Designing a minibinder against a DUF3850 protein

A phenylalanine on an exposed strand marks this site on the target, a DUF3850 domain-containing protein from Planctomycetota. The starting 80-residue minibinder pairs its first strand with that strand and lays its first helix alongside.

Target sequence: MTYEEIFEYVDAEPFRPFRIQMVSGRTFDIRHPENIRVGEHAVVVFEYQSDNDRVFERFKMLGLSLIETIEHIDSPMAQN

Starting binder: NNLFEVEGEIDFYKDEKELDEMIRDLEDVVREKMKKLRPLGITRMRVRALARHMRTGKRQHLELFYVKGKITRKLEEIPN

Here is the predicted structure of the unmutated complex.
């Protein structure tokens, strides 16, 4: 996948949730645009705990060349 | 407390050149995050990540440490 292709999903208005599928078969669901940052060589997926006054960060960095497909997820309760 | 800590994974890198490029992207993320954290009294940031090679499973531990506008990088191979 290219930077431009992925950025279109992240920058979309209105934003639509999407799923990143890696060549390994792993998937990552992006439900809010603030949970992902697209870099020139990789994307960073942030994992937030936001149900309290506190937010803490963990992340997964995924190489762009290892992303196989991206597809929209039409439901918040999608079959994950 | 003036230190912000983040933990994560780099999944996966193909070779050392790509890993270096992904780490550079992550350094940019650190700089961007610090711009938002500094008004909250945060002056230092530490990122720890486990990076895994796509084919061999080789593991490396990355530490990035931001202080006073400078980022230091440590990268150490983790034996099996």
């Amino acid at each position: 996948m290219t930077y431009e292709e992925i950025f279109e999903y992240v920058d979309a208005e209105p934003f639509r949730p999407f799923r990143i599928q890696m060549v390994s078969g792993r998937t990552f669901d992006i439900r809010h645009p603030e949970n992902i940052r697209v870099g020139e060589h990789a994307v960073v997926v942030f994992e937030y705990q936001s149900d309290n006054d506190r937010v803490f960060e963990r992340f997964k960095m995924l190489g762009l060349s290892l992303i196989e497909t991206i597809e929209h997820i039409d439901s918040p309760m999608a079959q994950n | 407390n003036n230190l912000f800590e983040v933990e994560g994974e780099i999944d996966f890198y193909k070779d050392e050149k790509e890993l270096d490029e992904m780490i550079r992207d992550l350094e940019d993320v650190v700089r961007e995050k610090m711009k938002k954290l500094r008004p909250l009294g945060i002056t230092r940031m530490r990122v720890r990540a486990l990076a895994r090679h796509m084919r061999t499973g080789k593991r490396q531990h990355l530490e990035l440490f931001y202080v006073k506008g400078k980022i230091t990088r440590k990268l150490e191979e983790i034996p099996n």

All structures and binding effects here are computed, not measured, and may be mistaken. Each variant is compared with the baseline, the best design so far.

1. What happens with isoleucine in place of Asp25, a binder helix residue that touches target Gly39 and His41 and hydrogen-bonds to the backbone of His41 and Ala42? Prediction: The variant scores level with the baseline and is set aside. Isoleucine contacts target Gly39 and Met61, so nonpolar packing may offset the lost hydrogen bonds.

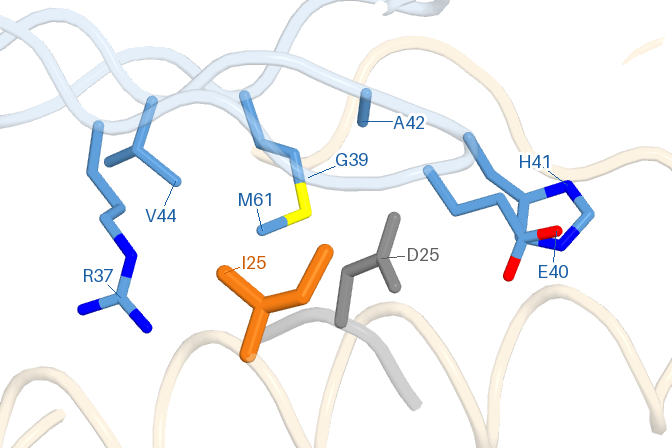
Isoleucine (orange) in place of Asp25 (gray), with target residues in blue, including Gly39, His41, Ala42 and Met61. Only one of the repeated predictions is pictured each time, with dashes for its possible hydrogen bonds; the description keeps to bonds found in a majority of the models.

2. Binder Val29, a helical turn along, rests against target Arg37 and Phe46. How does isoleucine in place of Val29 fare? Prediction: Little changes, and valine stays. The larger side chain keeps target Arg37 and trades Phe46 for Val44, apparently an even exchange.

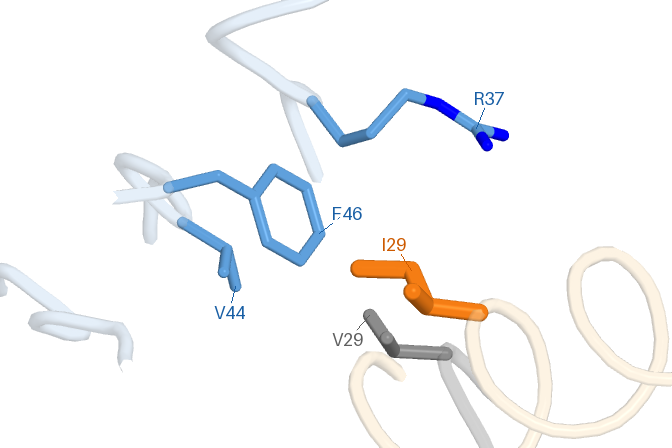
Isoleucine in place of Val29, near target Arg37, Val44 and Phe46.

3. What about alanine in place of Lys33, which forms a salt bridge from the binder helix to target Glu57? Prediction: The designs roughly tie, so lysine remains. Alanine has no lasting contact, binder Phe4 leaves target Glu57, and binder Val6 gains target Phe56. The bridge seems dispensable.

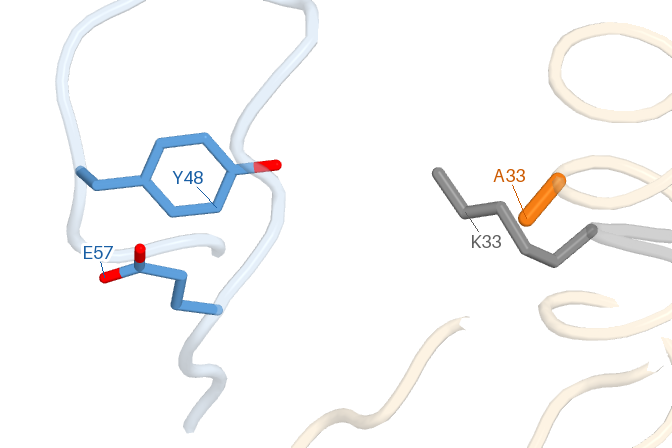
Alanine in place of Lys33, with target Tyr48 and Glu57.

4. The binder helix sets Leu26 against target Phe59 and Met61. What does valine in place of Leu26 do? Prediction: It underperforms in silico and is dropped. Valine touches the same pair, but its shorter side chain probably fills this hydrophobic space less well.

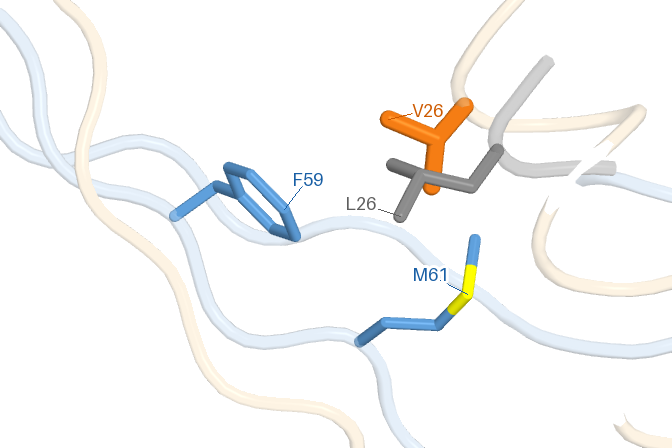
Valine in place of Leu26, beside target Phe59 and Met61.

5. Binder Glu21, in the helix, both touches and hydrogen-bonds to target His41. What follows from tyrosine in place of Glu21? Prediction: The variant scores about the same, leaving the baseline unchanged. Tyrosine lies against the histidine without the hydrogen bond, and ring contact may make up the difference.

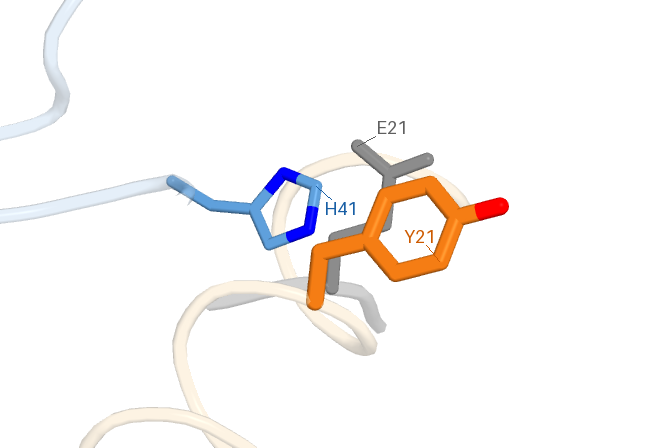
Tyrosine in place of Glu21, next to target His41.

6. How does the binder take tryptophan in place of Glu7, a first-strand residue paired with the backbone of target Phe59? Prediction: There is no real difference, and glutamate stays. The backbone hydrogen bond persists, as expected for an interaction that does not use the side chain.

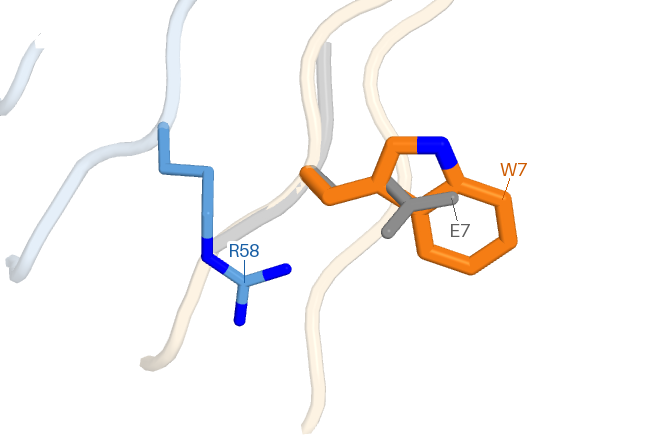
Tryptophan in place of Glu7, near target Arg58.

7. Arg48, on the binder's second strand, only grazes target Phe59. What comes of glutamine in place of Arg48? Prediction: It performs like the baseline and is not kept. Glutamine's contact is just as faint, suggesting that neither side chain contributes much.

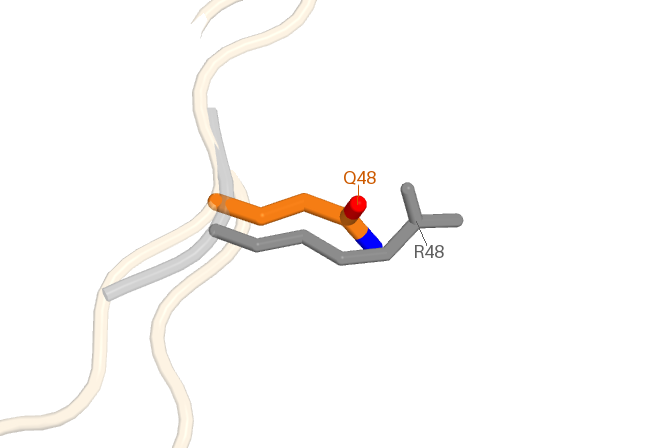
Glutamine in place of Arg48, with no target residue close enough to show.

8. What about leucine in place of Glu21, the binder helix residue hydrogen-bonded to target His41? Prediction: This variant scores above the baseline and replaces it. Leucine rests against the histidine without the hydrogen bond, and binder Lys14 gains contact with target Leu66. A compact nonpolar side chain may suit the histidine ring better than glutamate or bulky tyrosine does.

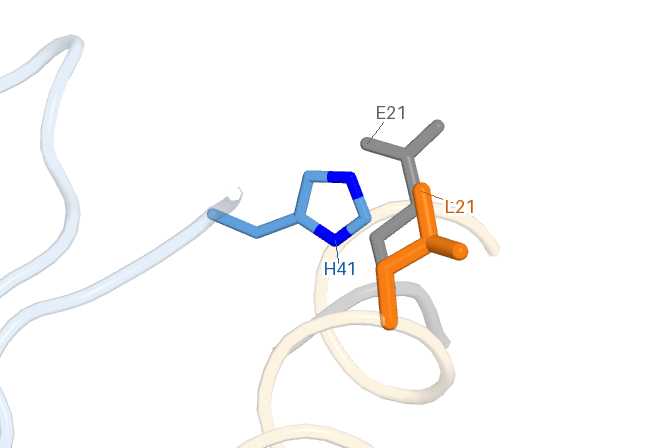
Leucine in place of Glu21, beside target His41.

9. With binder Leu21 now against target His41, how does phenylalanine in place of Leu21 compare? Prediction: It scores below the baseline, so leucine is retained. Phenylalanine still touches the histidine. Since tyrosine also brings no gain over glutamate, shape seems to matter here as well as hydrophobicity.

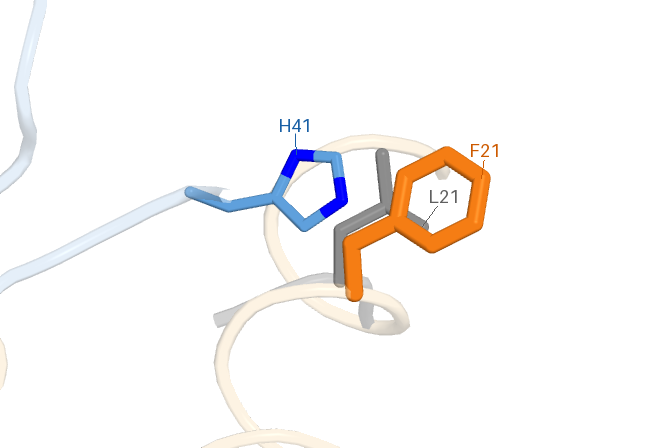
Phenylalanine in place of Leu21, with target His41.

10. Tyr13 sits in a binder loop without any consistent target contact. What happens with glycine in place of Tyr13? Prediction: The variant outperforms the baseline in silico and is carried forward, along with Leu21. Glycine only brushes target Ser65 and Leu66, but binder Asp11 gains a backbone hydrogen bond to target Gly63. Binder Lys14 moves from target Leu66 to Ser65, and binder Met22 reaches target His41. Glycine's flexibility may let the loop settle and the strand pairing extend.

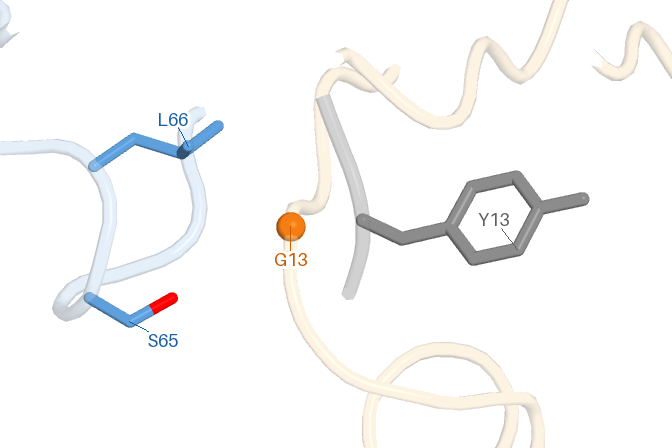
Glycine in place of Tyr13, near target Ser65 and Leu66, with the old binder overlaid on the new pose.

11. Asp11, on the binder's first strand, now pairs with the backbone of target Met61 and Gly63. What does leucine in place of Asp11 do? Prediction: The result is about even, and aspartate stays. Leucine keeps both bonds and touches target Leu62, while binder Val6 and Lys33 switch from target Phe56 to Glu57. The backbone pairing probably matters more than the side chain.

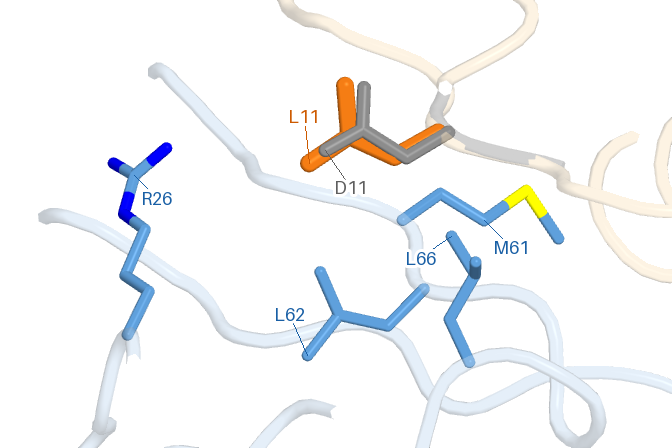
Leucine in place of Asp11, among target Arg26, Met61, Leu62 and Leu66.

12. How does tyrosine in place of Phe4 fare, where the binder's first strand now touches target Val55? Prediction: It scores on a par with the baseline, which stands. Tyrosine contacts target Arg54, Val55 and Glu57, hydrogen-bonding to the last, and binder Val6 and Lys33 again exchange target Phe56 for Glu57. The added contacts do not explain the flat result.

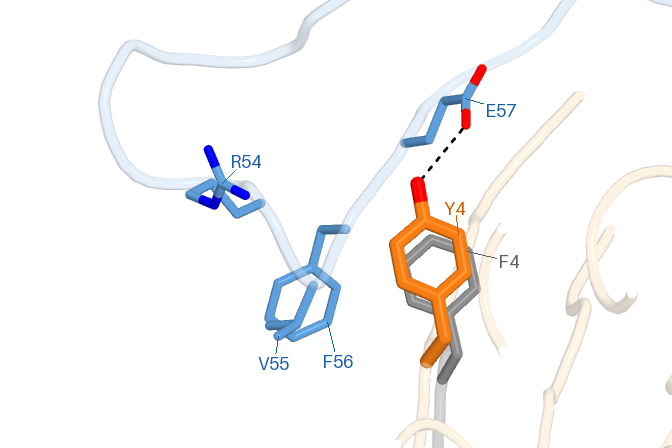
Tyrosine in place of Phe4, alongside target Arg54, Val55, Phe56 and Glu57.

13. Binder Glu7 now pairs with the backbone of both target Glu57 and Phe59. What follows from lysine in place of Glu7? Prediction: The charge reversal is essentially neutral and is not adopted. Both bonds survive, and as with tryptophan, side-chain identity appears unimportant.

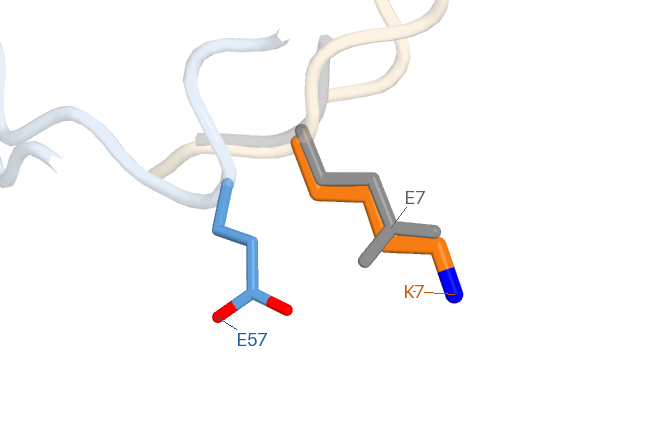
Lysine in place of Glu7, near target Glu57.

14. In the current baseline, binder Lys33 leans on target Phe56. What does alanine in place of Lys33 do in this setting? Prediction: It again scores level, so lysine stays. Alanine lightly touches target Val55 and Phe56, and binder Asp25 loses contact with target Gly39. The long side chain seems to add little in either arrangement.

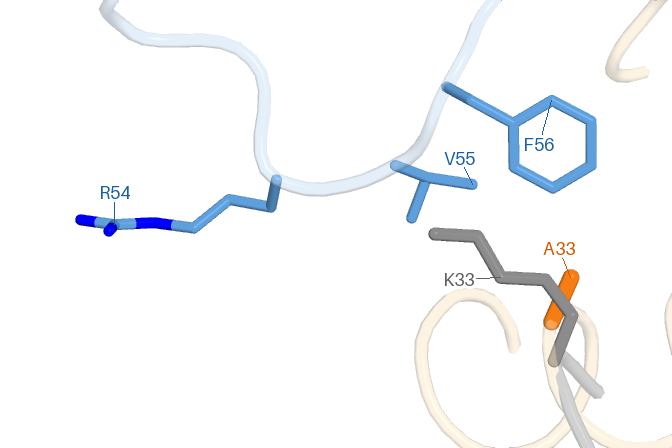
Alanine in place of Lys33, with target Arg54, Val55 and Phe56.

15. What about methionine in place of Leu26, where the binder helix meets target Phe59 and Met61? Prediction: The substitution roughly matches the baseline without displacing it. Methionine keeps both contacts and adds target Val44. It plausibly supplies the reach that leucine has and valine lacks.

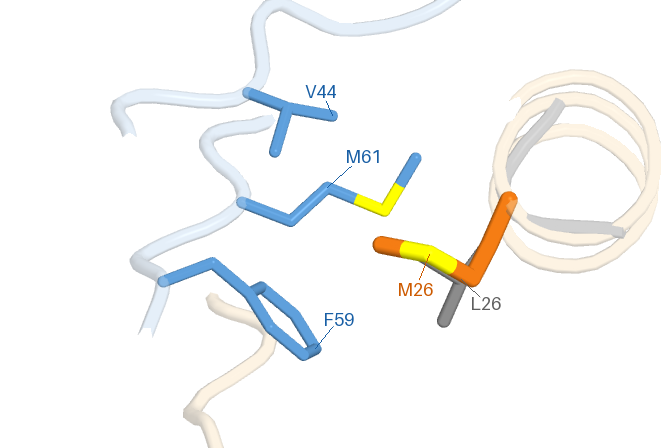
Methionine in place of Leu26, beside target Val44, Phe59 and Met61.

16. Glu18, early in the binder helix, hydrogen-bonds to target Ser65. How does leucine in place of Glu18 compare? Prediction: It underperforms in silico, and glutamate is kept. Leucine touches target His41 instead, while binder Met22 loses that histidine and binder Asp25 loses both its contact with target Gly39 and its hydrogen bond to the Glu40 backbone. Removing a polar anchor may disturb how the helix sits.

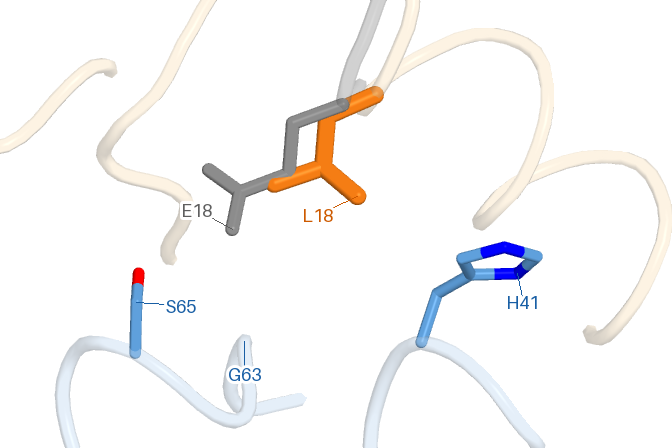
Leucine in place of Glu18, near target His41, Gly63 and Ser65.

The best design overall is variant 10, with leucine in place of Glu21 and glycine in place of Tyr13. It scores far above the starting binder, and its interface is predicted with confidence.

Final binder: NNLFEVEGEIDFGKDEKELDLMIRDLEDVVREKMKKLRPLGITRMRVRALARHMRTGKRQHLELFYVKGKITRKLEEIPN

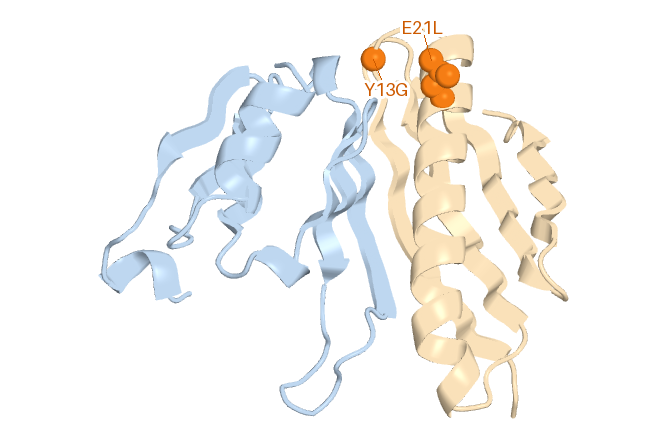
The final complex, with the target pale blue, the binder pale orange and the substituted positions as orange spheres.

What does this target want from a binder? The predictions favor a strand whose positions 7, 9 and 11 pair with the backbone of target Glu57, Phe59, Met61 and Gly63. The side chains tried at binder positions 7 and 11 make little difference, while glycine is favored over tyrosine in the adjoining loop at 13.

On the binder helix, they favor leucine or methionine at 26 against target Phe59 and Met61, leucine at 21 against target His41, and glutamate at 18 to hydrogen-bond with target Ser65. Binder Met22 adds packing and Glu32 forms a salt bridge with target Arg37, though neither is tested by substitution. The changes to avoid are shortening position 26 to valine, exchanging Leu21 for an aromatic ring, and putting leucine at 18. Extra contacts at the rim do not by themselves improve predicted binding.